# Reshaping a nanobody against a winged helix protein

The target was a winged helix DNA-binding domain-containing protein from Bacillaceae.

Target sequence: MTDKPLNKLNDLIHGKARLGIMSLLMTYGEGDFSFLKDQLGLSDGNLGAHIRKLEEAGYLDVTKLFQNRKPRTLCRLTNEGKDAYADYLATLEEMLYGKERDNHGDKN

Starting nanobody, numbered sequentially along the chain: QVQLVETGGGSVQAGDSLTLSCAASERILINYIIGWYRQVPGKEREPVAALIVIIDLTNYADSVEGRFTISRDNAKNTMYLRMSSLKPEDTAVYYCAALAVSSRRPEYAYWGQGTQVTVSS

All structures and outcomes here came from computation, and none was measured in an experiment.

## 1. Position 31 in CDR1

If p.Asn31Leu were made, binding would probably be little changed. The binder's Asn31 had rested against target Leu89 and Glu93 and hydrogen-bonded to the latter, whereas leucine found no lasting partner. That hydrogen bond was apparently dispensable. The starting nanobody remained the working design.

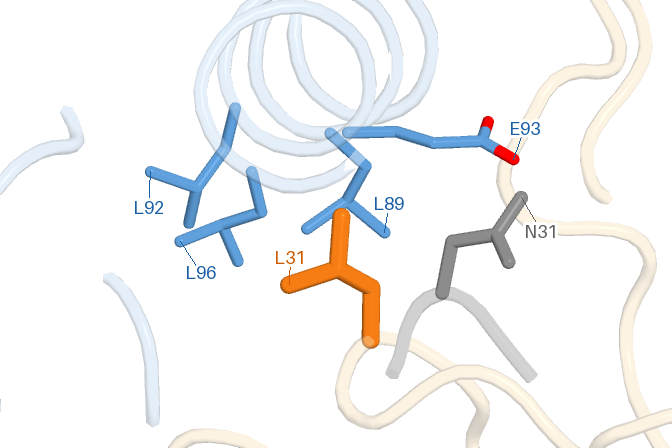
The p.Asn31Leu swap near target Leu89 and Glu93, with the old side chain in gray, the new one in orange and target residues in blue. Only one of the repeated predictions is pictured each time, with dashes for its possible hydrogen bonds; only those that persist from model to model count as bonds in the text.

## 2. Positions 55 and 99

As for p.Ile55Phe/p.Leu99Ile, the binder was predicted to end up binding worse. Ile55 in CDR2 had touched target Leu19, and Leu99 in CDR3 had touched target Met26. The variant could not be placed reliably on the target. A bulky ring or a branch close to the backbone may have fitted poorly, but neither was tested alone. Both swaps were dropped.

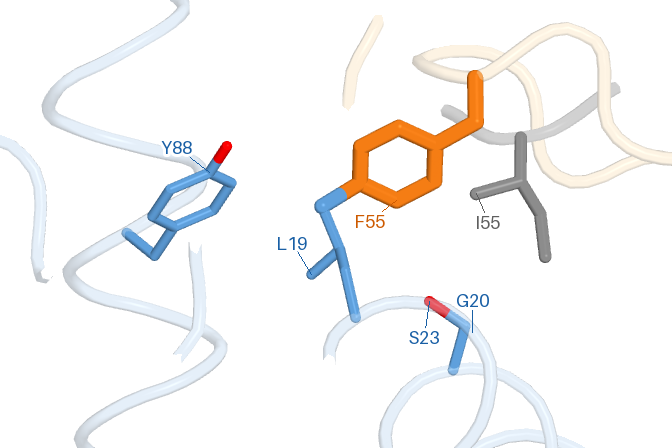
The p.Ile55Phe swap beside target Leu19, Gly20, Ser23 and Tyr88.

## 3. Position 101 in CDR3

The predicted effect of p.Val101Ala on binding, judged against the working design, was neutral. Valine had reached target Tyr85, Ala86 and Leu89, while the smaller alanine kept only Leu89. The lost contacts seemed to contribute little in this arrangement, and valine stayed.

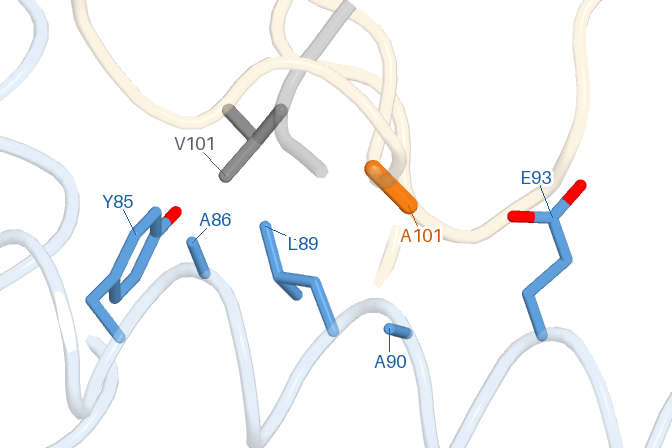
The p.Val101Ala swap facing target Tyr85, Ala86 and Leu89.

## 4. Position 103 in CDR3

The p.Ser103Asn swap was predicted to be affinity-neutral. Serine had grazed target Ala86, Asp87 and Ala90, and asparagine only brushed Met26 and Ala86. The binder repositioned, gaining a salt bridge from its Arg104 to target Asp83 while its Leu99 left Met26 and its Val101 left Ala86. Gains and losses may have cancelled, and the swap was not kept.

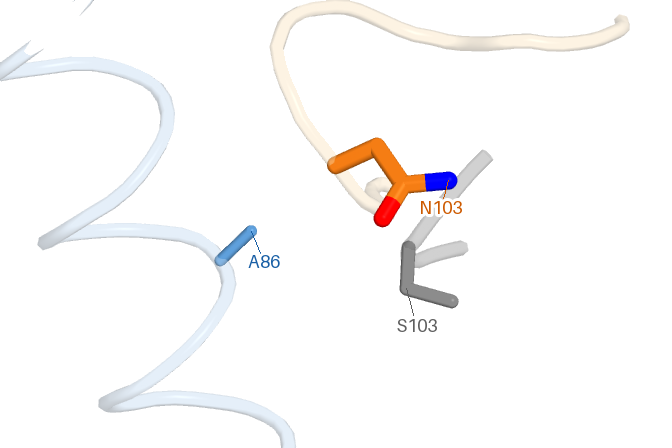
The p.Ser103Asn swap near target Ala86, with the old binder superimposed on the new pose.

## 5. Positions 57 and 103

The modelled interaction of the p.Leu57Gln/p.Ser103Glu variant lost strength against the working design. Leu57 in CDR2 had lain against target Leu24, and Ser103 had skimmed the surface around target Asp87. No dependable complex emerged. Glutamine may have weakened a hydrophobic pairing, or glutamate may have been repelled by Asp87. The pair was discarded.

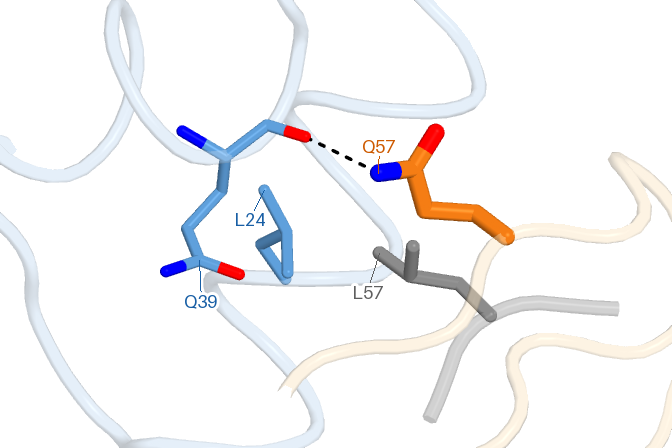
The p.Leu57Gln swap beside target Leu24 and Gln39.

## 6. Position 59 in CDR2

For p.Asn59Tyr, the computed outcome was negative for binding. The binder's Asn59 had hydrogen-bonded to target Tyr28 and Gln39, with a further backbone bond to Tyr28, and nestled against Tyr28 and Phe35. With tyrosine, the binder's placement became uncertain. A large ring plausibly could not fit this polar network, so asparagine stayed.

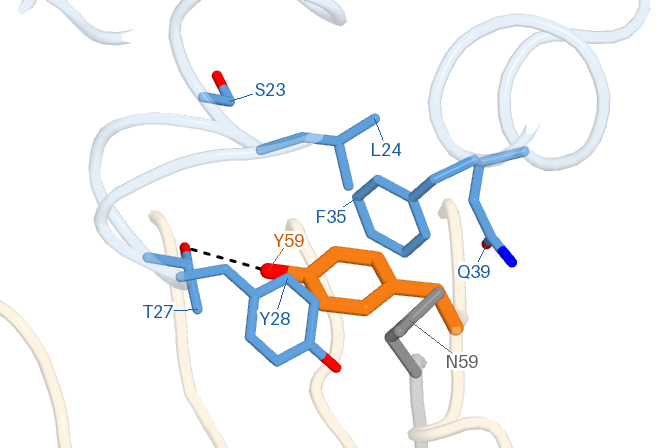
The p.Asn59Tyr swap among target Tyr28, Phe35 and Gln39.

## 7. Positions 54 and 59

If p.Ile54Met/p.Asn59Met were made, binding would probably be compromised. Ile54 in CDR2 had sat among target Leu19, Leu89 and Leu92, and the variant yielded no trustworthy complex. Methionine cannot reproduce the side-chain hydrogen bonds of Asn59, which offered one explanation, although the swap at 54 could also have hurt. Neither was retained.

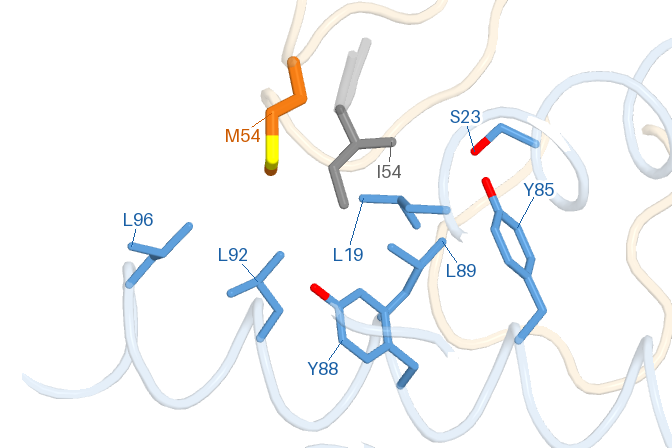
The p.Ile54Met swap near target Leu19, Leu89 and Leu92, with the variant superimposed on the earlier pose.

## 8. Position 30 in CDR1

As for p.Ile30Leu, the binder was predicted to end up binding better. Isoleucine had contacted target Leu96 and Tyr97, with a backbone hydrogen bond to Tyr97. Leucine contacted Leu92 and Tyr97, and the backbone bond moved to Glu93.

The binder settled differently. Its Arg27 gained a salt bridge to target Glu93 and leaned on Tyr97, and its Leu29 also met Glu93. Meanwhile, binder Asn31 lost its bond to Glu93, Leu99 left target Met26, and Val101 left target Leu89. Moving the side-chain branch outward apparently let CDR1 sit better along this helix. The variant became the working design.

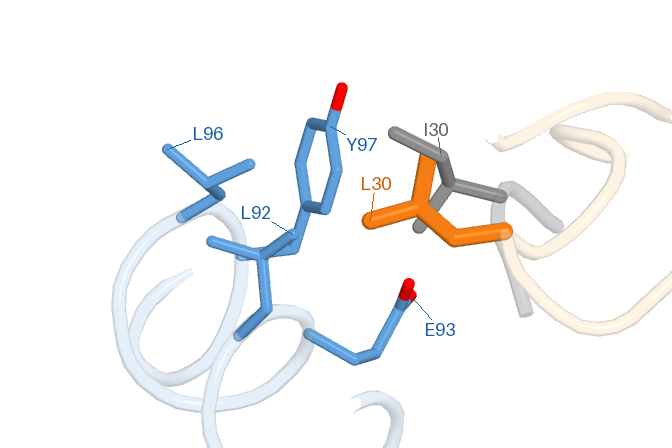
The p.Ile30Leu swap against target Leu92, Glu93, Leu96 and Tyr97.

## 9. Positions 30, 55 and 104

The predicted effect of p.Leu30Lys/p.Ile55Thr/p.Arg104Lys was a large reduction in binding, with no credible placement on the target. Leu30 had occupied the patch at target Leu92 and Tyr97, and Ile55 had covered target Leu19, Gly20 and Ser23. Arg104 in CDR3 had no stable partner. Putting charged or polar groups at two hydrophobic contacts was a likely cause, though the swaps could not be separated. All were dropped.

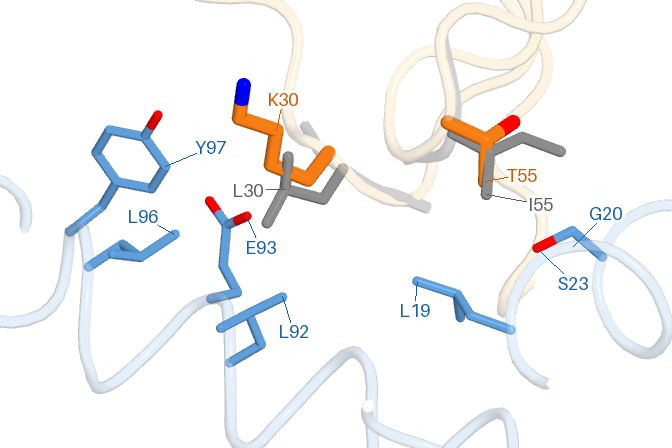
The p.Leu30Lys and p.Ile55Thr swaps near target Leu92, Tyr97, Leu19 and Ser23, with the variant superimposed on the earlier pose.

## 10. Positions 27, 57 and 104

The p.Arg27Glu/p.Leu57Val/p.Arg104Asn combination was predicted to be strongly affinity-reducing, and its docking was unreliable. Arg27 in CDR1 had formed salt bridges with target Glu93 and Glu100, despite lying near the target's own Arg101. Leu57 had touched target Leu24 and Gln39, while Arg104 was unengaged. A negative charge facing two glutamates was the obvious suspect, but it was never isolated. The working design stood.

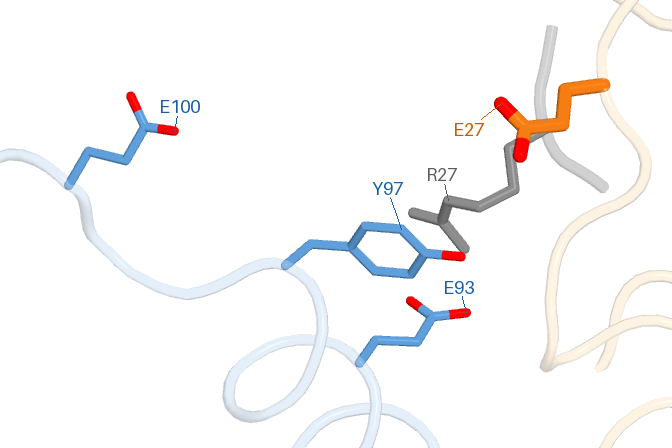
The p.Arg27Glu swap facing target Glu93, Tyr97 and Glu100.

## 11. Position 101 in CDR3

The modelled interaction of the p.Val101Ile variant gained strength over the working design. Valine had by now come to rest on target Met26, whereas isoleucine met Tyr85. Binder Leu30 added a contact with target Glu93, and binder Asn31 lost one with Leu89. The extra carbon may have helped it reach the aromatic ring, though alanine's earlier neutral result argued against a simple size rule. Ile101 was carried forward.

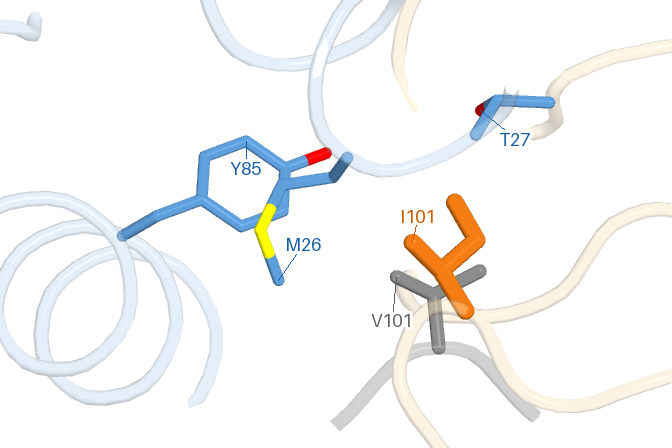
The p.Val101Ile swap near target Met26, Thr27 and Tyr85.

## 12. Positions 54 and 108

For p.Ile54Val/p.Tyr108Ala, the computed outcome was positive for binding. Ile54 had touched target Leu19 and Leu89, and valine kept only Leu89. Position 108 in CDR3 had no lasting target contact before or after, and binder Ile33 lost touch with target Thr27. The contacts did not explain the gain, and neither swap could claim it alone. Both joined the working design.

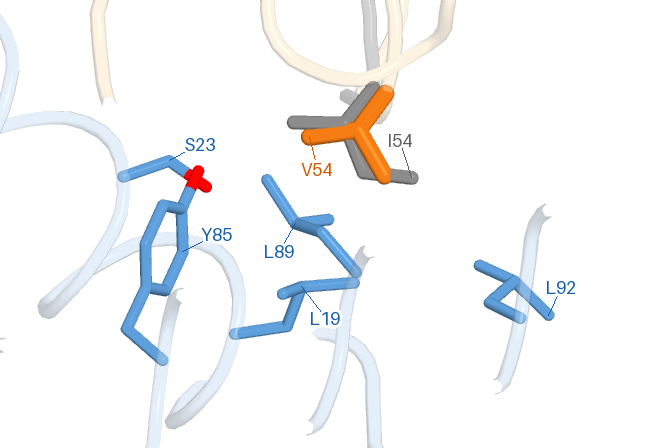
The p.Ile54Val swap near target Leu19, Leu89 and Leu92.

## 13. Position 30 in CDR1

If p.Leu30Ile were made, binding would probably be weakened. The restored isoleucine kept target Leu92, Glu93 and the backbone hydrogen bond, but exchanged Tyr97 for Leu89. Binder Ile33 regained target Thr27. In neither setting had isoleucine touched Leu92 and Tyr97 together, which suggested that leucine's advantage lay in spanning them. Leucine stayed.

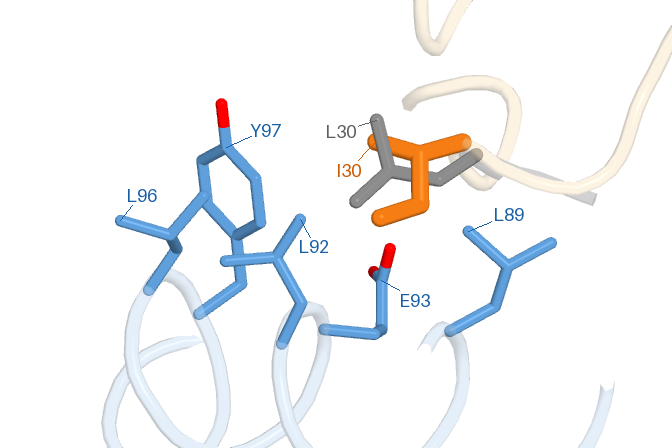
The p.Leu30Ile swap among target Leu89, Leu92, Glu93 and Tyr97.

## 14. Position 30 in CDR1

As for p.Leu30Gly, the binder was predicted to end up binding far worse. Glycine kept only the backbone hydrogen bond to target Glu93. The binder moved, its Arg27 losing the Glu93 salt bridge and the Tyr97 contact, and its Leu29 leaving Glu93. New contacts from binder Asn31, Pro47 and Val54, to the target's Ala86 backbone, Tyr28 and Glu93 respectively, did not compensate. The leucine side chain seemed to anchor the loop, and it was retained.

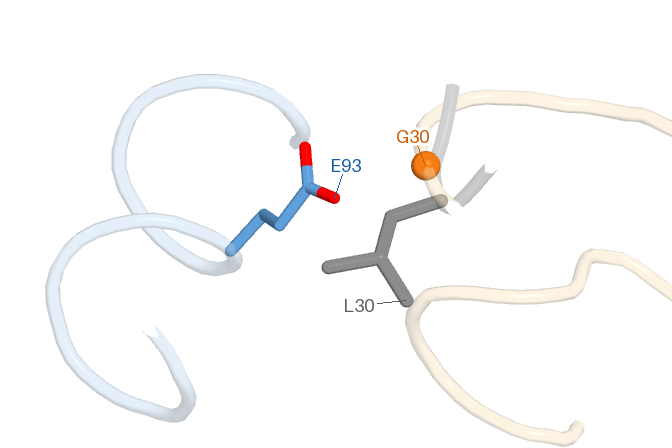
The p.Leu30Gly swap beside target Glu93, with the old binder superimposed on the new pose.

## 15. Positions 29, 100 and 102

The predicted effect of p.Leu29Pro/p.Ala100Asn/p.Ser102Leu on binding was an improvement. In CDR1, Pro29 only grazed target Glu93, which leucine had pressed against. In CDR3, position 100 stayed unengaged, while Leu102 extended serine's contact with target Tyr85 to include Met26, Ala86 and Leu89. Filling that hydrophobic patch was a plausible explanation, although no variant tested it separately. All three swaps were carried forward.

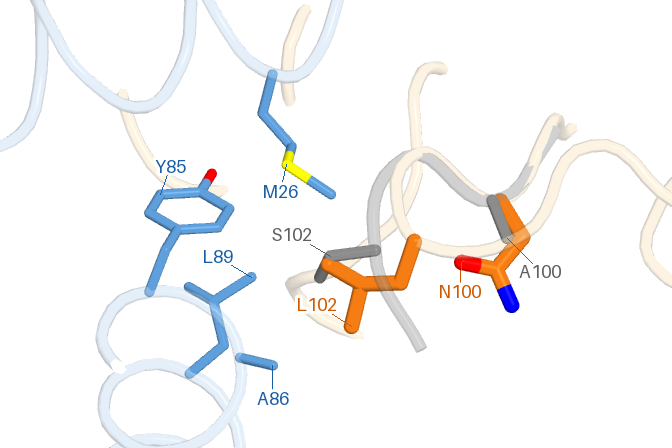
The p.Ser102Leu and p.Ala100Asn swaps near target Met26, Tyr85, Ala86 and Leu89.

## 16. Position 33 in CDR1

The p.Ile33Pro swap was predicted to be strongly affinity-reducing. Isoleucine had rested on target Thr27, which proline scarcely reached, and binder Leu102 lost target Met26. These changes looked small for such a drop, so proline may also have disturbed the binder's backbone. Isoleucine stayed.

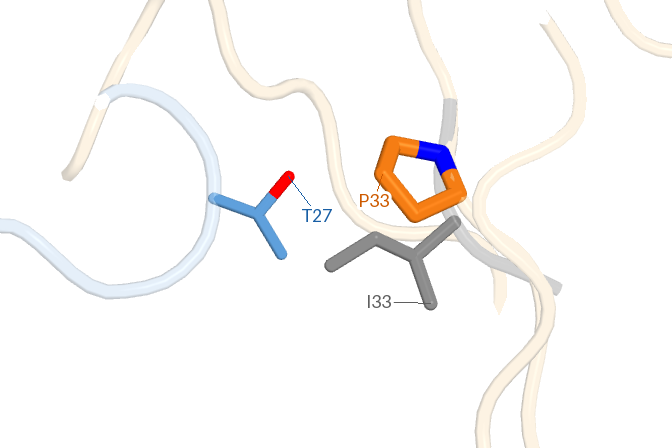
The p.Ile33Pro swap beside target Thr27.

## 17. Position 59 in CDR2

The modelled interaction of the p.Asn59Glu variant kept roughly the strength of the working design. Glutamate hydrogen-bonded to target Tyr28, as asparagine had, and binder Leu57 picked up a contact with target Gln39. A flexible or compact polar group able to make that bond apparently sufficed. The swap was not adopted.

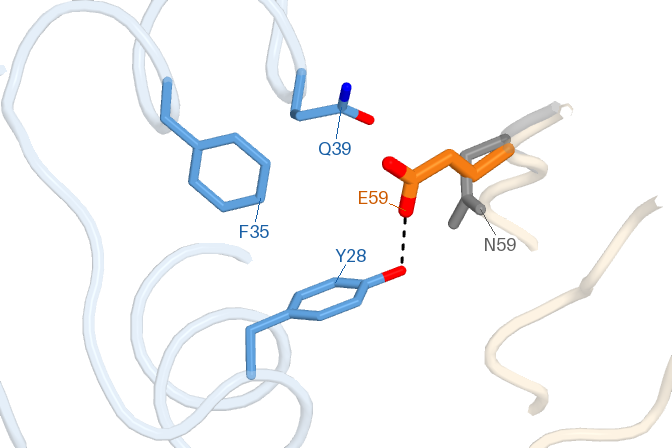
The p.Asn59Glu swap near target Tyr28, Phe35 and Gln39.

## The resulting design and what this target wants

The best design overall was variant 15, which differed from the start by p.Leu29Pro/p.Leu30Ile's reverse at position 30 (leucine in place of isoleucine) and by p.Ile54Val/p.Ala100Asn/p.Val101Ile/p.Ser102Leu/p.Tyr108Ala. It was predicted to bind far better than the starting nanobody, with a confidently modelled interface.

Final sequence: QVQLVETGGGSVQAGDSLTLSCAASERIPLNYIIGWYRQVPGKEREPVAALIVVIDLTNYADSVEGRFTISRDNAKNTMYLRMSSLKPEDTAVYYCAALNILSRRPEAAYWGQGTQVTVSS

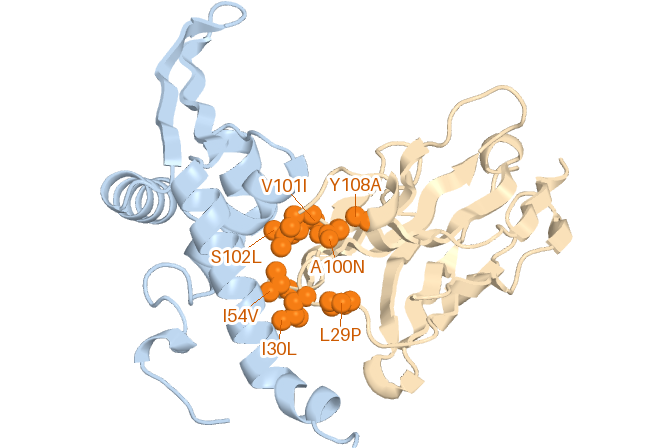
The whole final complex, with the target in pale blue, the binder in pale orange and side chains that differ from the start as orange spheres.

The predictions favored a mostly hydrophobic grip on the target's helices, with polar contacts alongside. In CDR1, the clearest preference was for leucine at 30, spanning target Leu92 and Tyr97 with its backbone bonded to Glu93. Arg27 supplied a positive charge for target Glu93 and Glu100, and Ile33 rested on target Thr27.

In CDR2, the favored design set aliphatic side chains against the target: Ile52 on Thr27, Val54 on Leu89, and Ile55 over Leu19, Gly20 and Ser23. Position 59 suited a hydrogen-bonding partner for target Tyr28, either asparagine or glutamate. In CDR3, Ile101 met target Tyr85, while Leu102 covered the patch formed by Met26, Tyr85, Ala86 and Leu89.

The predictions argued most directly against glycine or isoleucine at binder position 30, proline at 33 and tyrosine at 59. With less certainty, because those swaps came in combinations, they also disfavored a negative charge at 27, polar or charged side chains at 30, 55 and 57, an aromatic ring at 55, and methionine at 54 or 59.